# Tuning a nanobody against a DUF4258 protein

The surface this nanobody covers on its target, a DUF4258 domain-containing protein, is made of strands, the end of a helix and neighboring loops. It mixes aromatic and aliphatic side chains with positive charges and exposed backbone. All structures and binding effects below are model predictions, and experiments might show something different.

Target sequence: MELTIENLRTLASSGQIFLTAHSQARLYERGILLADIRQAIQSGKIIEYRPEDYRCPSCLVLGVNLAGRWLHVVCGIHEDALWIITAYWPDLDHWNATYTERKKKGE

Starting nanobody: QLQLVESGGGLVQAGGSLRLSCTASGSINSMGWFRQGPGKEREFVAVIMWAGGLTYYVDSVKGRFTISRDNAKNTLYLQMNSLKSEDTAVYYCAALTVRGGNQFQYWGKGTRVTVSS

This is the structural model for those sequences.
Amino acid sequence: MELTIENLRTLASSGQIFLTAHSQARLYERGILLADIRQAIQSGKIIEYRPEDYRCPSCLVLGVNLAGRWLHVVCGIHEDALWIITAYWPDLDHWNATYTERKKKGE
Amino acid sequence: QLQLVESGGGLVQAGGSLRLSCTASGSINSMGWFRQGPGKEREFVAVIMWAGGLTYYVDSVKGRFTISRDNAKNTLYLQMNSLKSEDTAVYYCAALTVRGGNQFQYWGKGTRVTVSS
Repeated sequence: MELTIENLRTLASSGQIFLTAHSQARLYERGILLADIRQAIQSGKIIEYRPEDYRCPSCLVLGVNLAGRWLHVVCGIHEDALWIITAYWPDLDHWNATYTERKKKGE
Repeated sequence: QLQLVESGGGLVQAGGSLRLSCTASGSINSMGWFRQGPGKEREFVAVIMWAGGLTYYVDSVKGRFTISRDNAKNTLYLQMNSLKSEDTAVYYCAALTVRGGNQFQYWGKGTRVTVSS
């Protein structure tokens, strides 16, 4: 299954979402629920493809949860399943005003 | 002290159209529309990023609703076409300022939309 926003939405709505124990702990610390991730993928758009060096390509999704909070989700598709690598609430220290481009170091 | 003033709500027949407006009194990072139907929690409808014009919609309104803005008037619009009874709700304008982080902090009082069959 190719890494597209359409496929991500399909898997998020109808499939099992997978996390590692490390990812789950980080999401818990950040107060990010699985529902937030589903909502962000459903509402969202791929803003970056990442050449990640593990098992499959990954991407960065920018979306919004139902409380109106912007969320970044780093995820991939492996064996036709959705894997969440990480997620976080973006901030303006590291991202431009639209959360679509990283700020340069020393900005 | 960002102020948001909505307008454009009303009673409309199913299949009809309405256009909501919201004027803001300050600097904006993004603006959006939320709605709260009878007995339901407030839900996201659509949002637009002010700087780049990127838009996002909840699936239930894609293809029927269009969010837009007029930078010169600092005004947000929601064009609602092919309205259905489930679109009945109080519609709220919301804004995120450049200082507000990633969470909508400013809300209008709402404008009621009633879709009759």

Residues are numbered sequentially along each chain, not by an antibody scheme. Each candidate mutates the binder and is compared with the baseline, the best design so far.

Candidate 1 combines M49->S, V98->Y and Q103->Y, and predicted binding is reduced. In the baseline, M49 in the second binding loop (CDR2) rests against target W70 and T98. In the third loop (CDR3), V98 grazes target L92 and Q103 lies against target R69. Serine would offer less nonpolar surface than methionine, but the mutant cannot be placed reliably and no single change can be blamed.

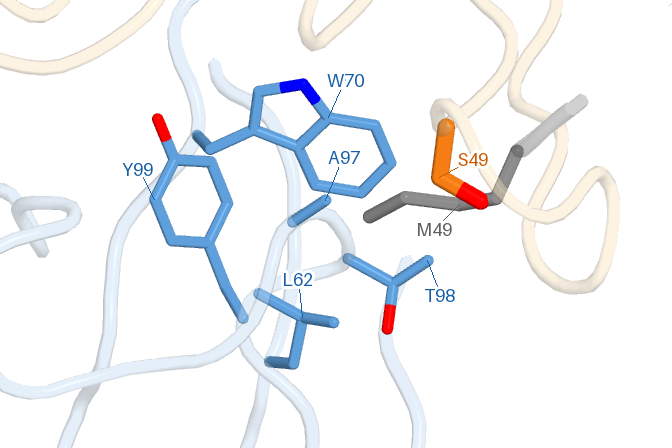
M49->S near target W70, T98 and Y99, with the old side chain in gray, the new one in orange and target residues in blue. Throughout, dashed lines are the polar contacts of just the one model drawn; the description keeps to bonds found in a majority of the models.

Candidate 2 introduces N29->W, M49->Y and Q103->W, which together are expected to reduce affinity. N29, in the binder's first loop, hydrogen bonds to the backbone of target A97. Large rings there and beside target W70 and R69 may be hard to accommodate, though the model offers no dependable structure to confirm it.

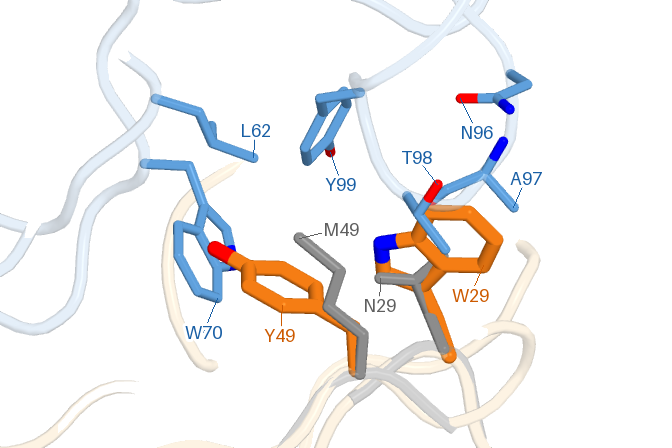
M49->Y and N29->W overlaid on the baseline pose, near target W70, A97 and T98.

Candidate 3 makes one mutation, F104->H, and predicted binding falls. This CDR3 phenylalanine covers target G68, where the lack of a side chain lets a ring approach the backbone. The mutant's placement is uncertain, but smaller, more polar histidine plausibly makes a poorer cover.

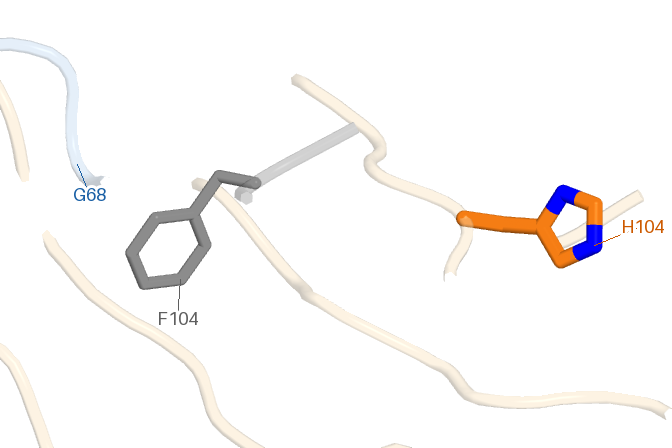
F104->H overlaid on the baseline pose, beside target G68.

Candidate 4, with M49->R, A51->S and N102->R, has reduced predicted binding. Binder A51 only brushes target T98, whereas N102 in CDR3 hydrogen bonds to target R69 and the backbone of P90, and pairs its own backbone with that of target W70. No reliable complex emerges. The arginines may put charge in unwelcoming places, one at a largely nonpolar contact and the other beside a target arginine.

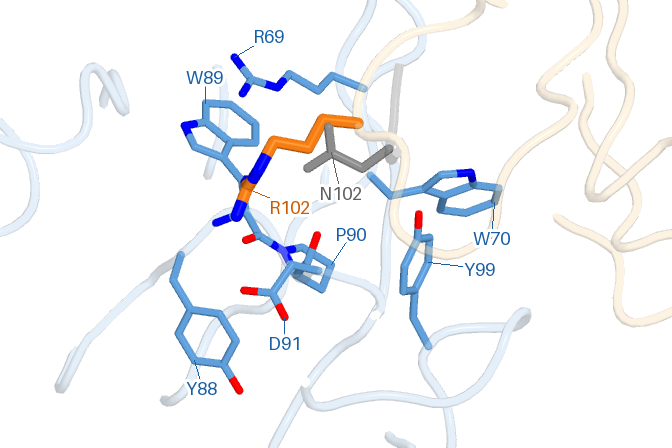
N102->R overlaid on the baseline pose, among target R69, W70, W89 and P90.

Candidate 5 carries N29->D, M49->R and N102->T, and is expected to reduce affinity. Aspartate lacks the side-chain hydrogen bond donor that binder N29 may offer target A97, and threonine may be too short to bridge target R69 and P90. Both ideas are tentative, since the new contacts are unresolved.

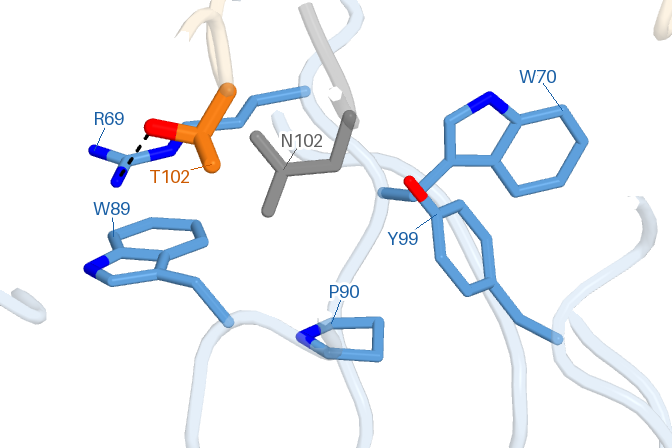
N102->T near target R69, W70 and P90.

Candidate 6 changes L54->S in CDR2, and predicted binding is greatly improved. Leucine only skims target T100, and serine only skims target K45, so the local contacts do not explain the gain. New hydrogen bonds appear in the binder's framework: F44 pairs backbone to backbone with target L66, and K62 reaches the backbone of target Q42. Serine may let the nanobody settle more favorably on the surface. This becomes the baseline.

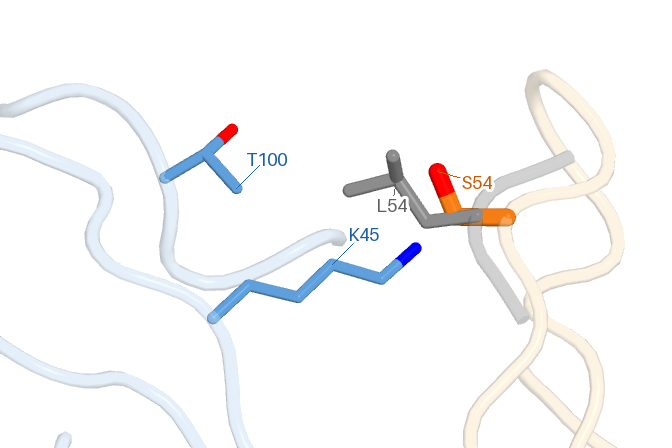
L54->S with target K45 and T100.

Candidate 7 brings together S54->K, N102->R and Q103->L, and predicted binding drops sharply. The model cannot settle on a binding mode. Judging from the baseline, the mutations put positive charges near target K45 and R69 and remove both of the binder's amide side chains beside R69, any of which could hurt.

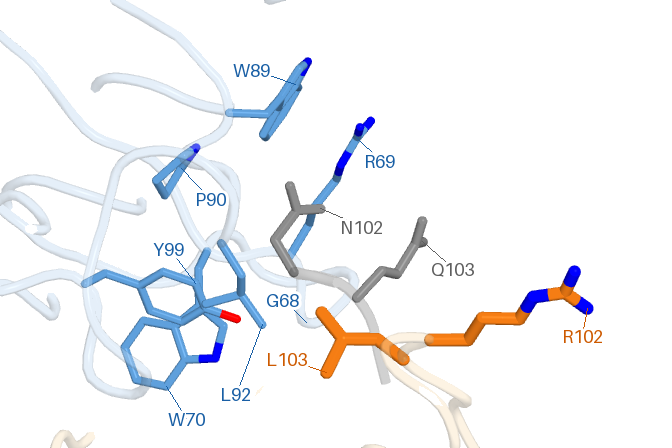
N102->R and Q103->L overlaid on the baseline pose, near target R69, W70 and P90.

Candidate 8 tests N102->R alone, which is expected to reduce affinity greatly. This mutation is enough to leave the binder without a credible placement. Asparagine's compact, neutral amide seems suited to the space between target R69 and the P90 backbone, while arginine is much longer and shares R69's charge.

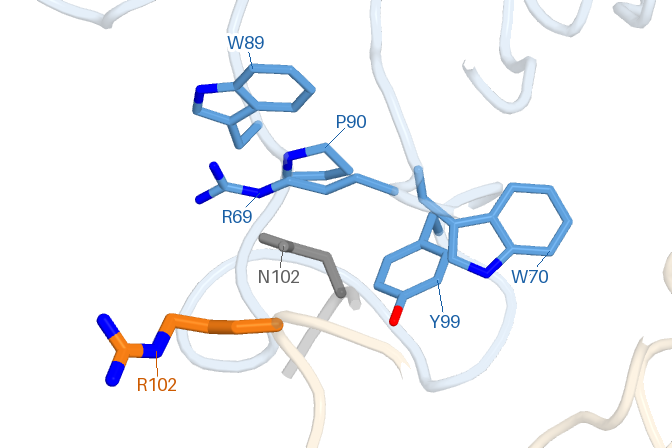
N102->R overlaid on the baseline pose, with target R69, W70, W89 and P90.

Candidate 9 makes the neighboring change Q103->Y, and predicted binding is strongly reduced. Tyrosine leans on target R69 as glutamine does, and binder Y56 even gains contact with target G44. The contacts do not account for the loss.

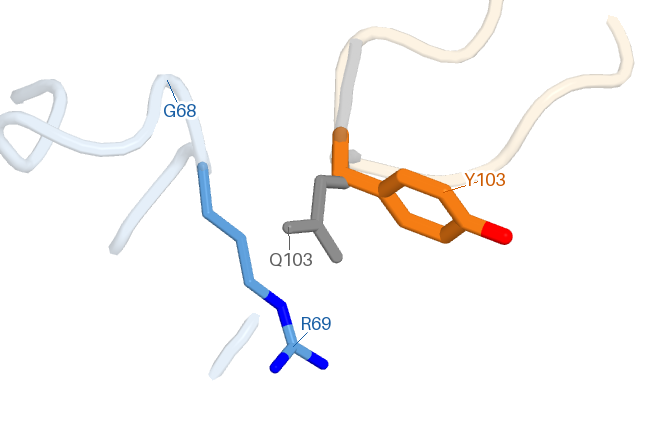
Q103->Y beside target G68 and R69.

Candidate 10 combines N29->V, Y56->D and G101->L, with a large fall in predicted binding. In the baseline, Y56 at the edge of CDR2 sits against target K45 and W70, G101 makes a backbone hydrogen bond to target Y99, and N29 lightly meets target A97 and Y99. The mutant binds in a different pose: D56 contacts target A21 and H22 and forms a salt bridge with R26, L101 grazes target L34, and V29 has no lasting partner. The new salt bridge apparently cannot make up for the original interface.

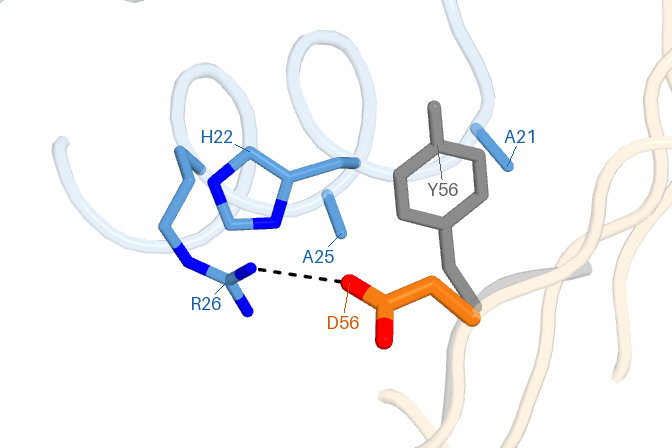
Y56->D near target A21, H22 and R26, with the old binder overlaid on the new pose.

Candidate 11 has V47->Y, N102->E and Q103->S, and its expected affinity is much lower. V47, on the binder strand leading into CDR2, touches target W70, and the other two positions meet target R69. Glutamate could in principle pair with that arginine, but no trustworthy complex results and the three effects cannot be separated.

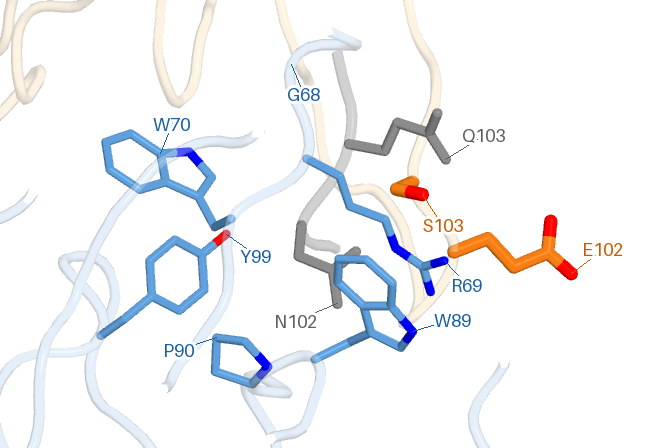
N102->E and Q103->S overlaid on the baseline pose, near target R69, W70 and P90.

Candidate 12 alters CDR3 with L96->Q, V98->S and R99->K, and is expected to enhance affinity. Where leucine only brushes target W70 and Y99, Q96 hydrogen bonds to both. These aromatic residues carry polar groups, which glutamine's amide can engage. Binder S98 still grazes target L92, K99 has no steady contact, like the arginine before it, and N102 now nestles against target R69. Q96 is the likeliest contributor, though it is not tested alone. All three mutations join S54 in the baseline.

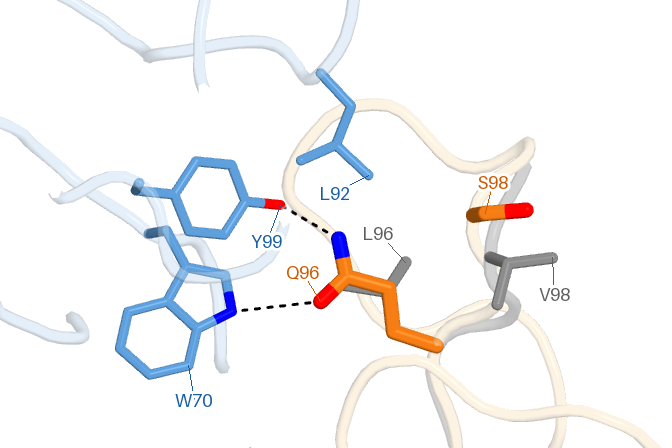
L96->Q and V98->S with target W70, L92 and Y99.

Candidate 13 applies M49->Y, N102->D and F104->G, and predicted binding is greatly reduced. Binder M49 now touches target W70, T98 and Y99, a surface that a rigid ring may follow poorly. Aspartate cannot donate a side-chain hydrogen bond to target P90, and glycine removes the ring over target G68. With the mutant's position uncertain, each remains a possible cause.

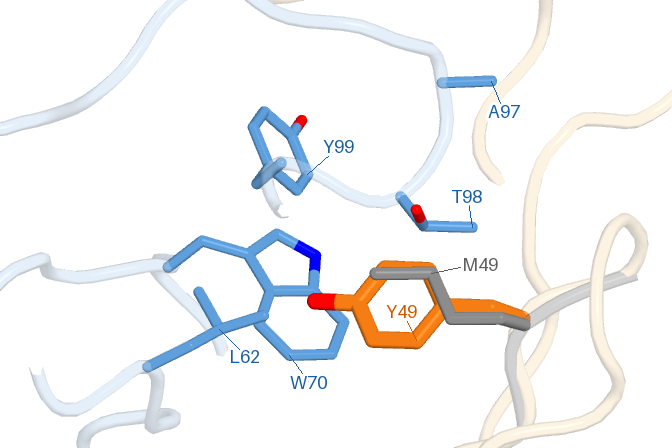
M49->Y overlaid on the baseline pose, near target W70, T98 and Y99.

Candidate 14, carrying S54->G, Y56->T and N102->D, is predicted to bind far more weakly. Binder S54 has only a glancing contact with target K45, but Y56 spans target G44, K45, L62 and W70. Threonine is probably too small to cover that patch, although the change at binder 102 clouds the comparison and no clear pose emerges.

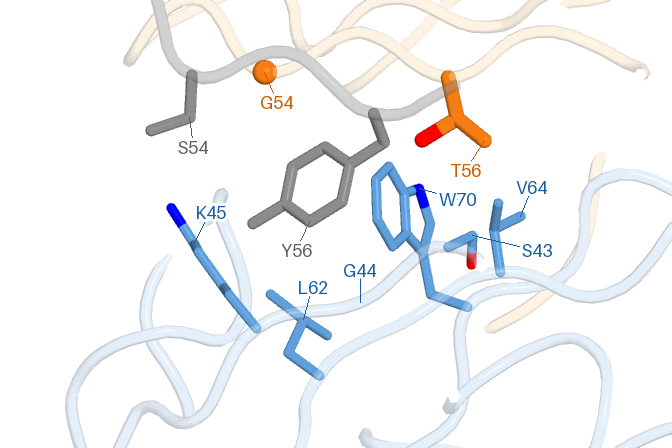
Y56->T and S54->G near target G44, K45, L62 and W70.

Candidate 15 uses S54->G, G101->Q and N102->E, and predicted binding declines steeply. Binder G54 still skims target K45, and Q101 retains the backbone hydrogen bond to target Y99. E102 keeps the backbone pairing with target W70, lies against R69 and W89, and forms a salt bridge with R69, but the bond to the target's P90 backbone is gone. A donor may matter more here than an opposite charge, though the other two mutations could also alter loop flexibility.

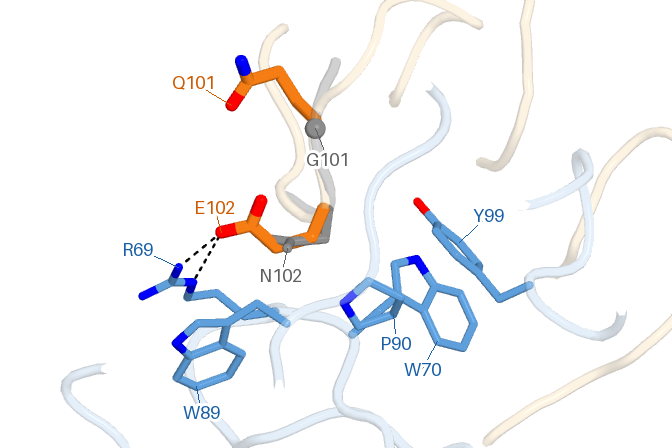
N102->E and G101->Q among target R69, W70, W89, P90 and Y99.

Candidate 16 swaps Q103->R, which is expected to reduce affinity substantially. The side chain still lies along target R69, but now two positive charges sit close together. Repulsion probably contributes, yet neutral tyrosine also fares badly here, so glutamine's modest size or its amide may count as well.

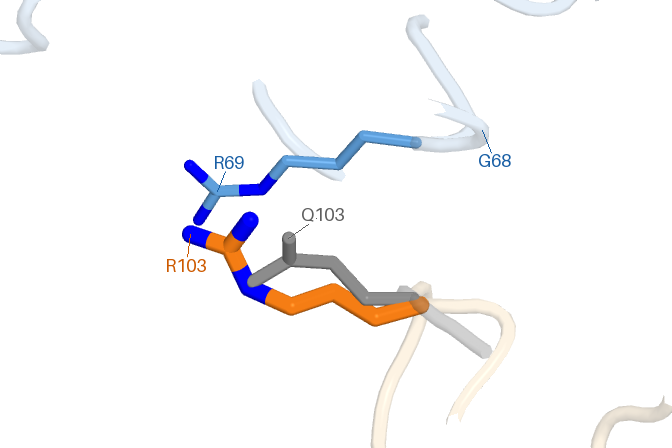
Q103->R beside target G68 and R69.

Candidate 17 makes T97->V in CDR3, and predicted binding is much reduced. Threonine hardly reaches target L92, and valine has no stable contact. However, the binder shifts and loses the hydrogen bonds from its F44, K62 and G101 to target L66, Q42 and Y99, respectively. The two side chains are similar in shape, which suggests that threonine's hydroxyl helps hold the loop in place.

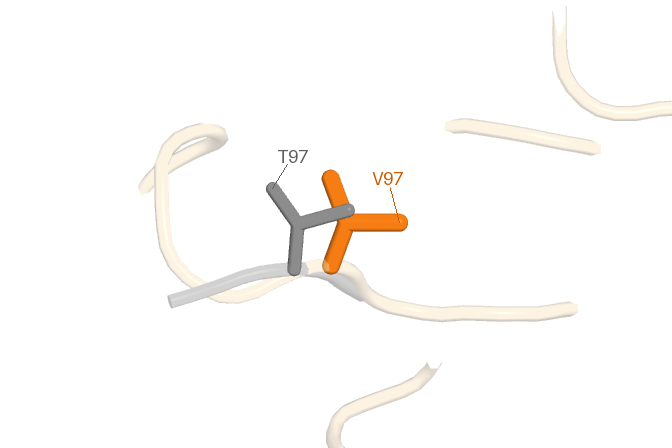
T97->V, with no target residue close enough to be drawn.

Candidate 18 tries M49->V, and expected affinity falls sharply. Methionine's contacts with target W70, T98 and Y99 give way to an uncertain placement. Valine is also hydrophobic, so the position seems to call for methionine's reach and flexibility as well as its nonpolar character.

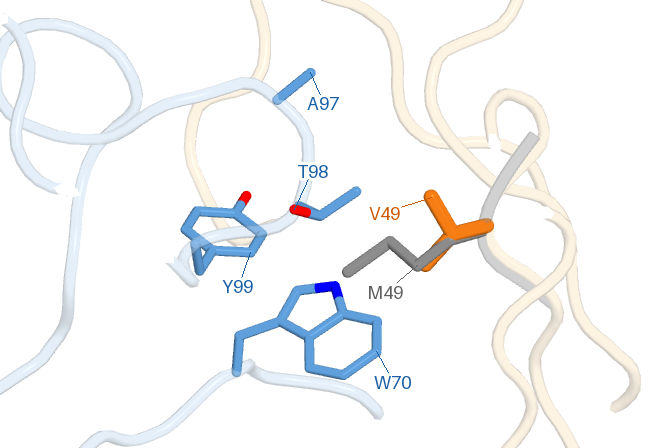
M49->V overlaid on the baseline pose, near target W70, T98 and Y99.

Candidate 19 isolates V47->Y, and predicted binding is greatly reduced. Valine fits against target W70, which binder M49, Y56 and Q96 also contact. Tyrosine probably crowds this cluster, though there is no reliable mutant complex to show it.

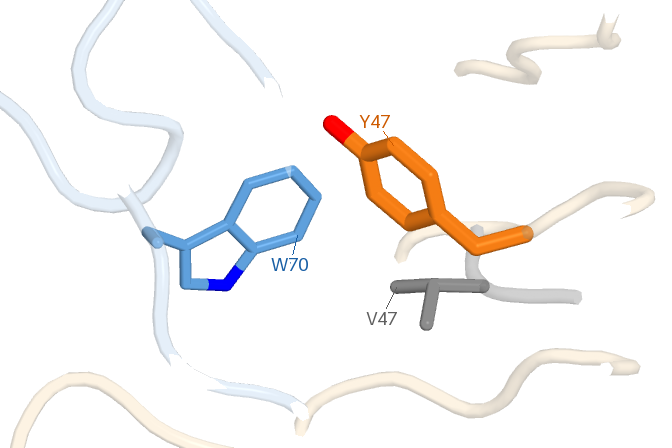
V47->Y beside target W70.

The best design overall is candidate 12, which differs from the start by L54->S, L96->Q, V98->S and R99->K. Its predicted binding is greatly improved over the starting nanobody, and its interface is modelled with moderate confidence.

Final nanobody: QLQLVESGGGLVQAGGSLRLSCTASGSINSMGWFRQGPGKEREFVAVIMWAGGSTYYVDSVKGRFTISRDNAKNTLYLQMNSLKSEDTAVYYCAAQTSKGGNQFQYWGKGTRVTVSS

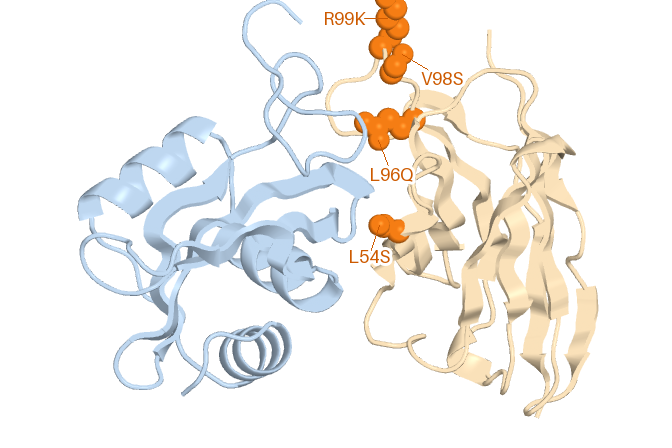
The final complex, with the target in pale blue, the binder in pale orange and the side chains that differ from the start as orange spheres.

For this target, the predictions favor a binder that surrounds the target's W70 with a small hydrophobic residue at 47, a flexible nonpolar one at 49 and probably an aromatic at 56. Along the target's G68 and R69, they favor phenylalanine at binder 104 and neutral amides at 102 and 103, with N102 also reaching the target's P90 backbone. They prefer serine to leucine at binder 54, and favor the CDR3 combination in which Q96 hydrogen bonds to target W70 and Y99. Hydrogen bonds involving backbone atoms, from binder N29, F44, T55, K62 and G101, complete the interface. The changes to avoid in the binder are arginine at 102 or 103, tyrosine at 47 or 103, shortening M49, and removing the hydroxyl of T97, even though that residue scarcely meets the target.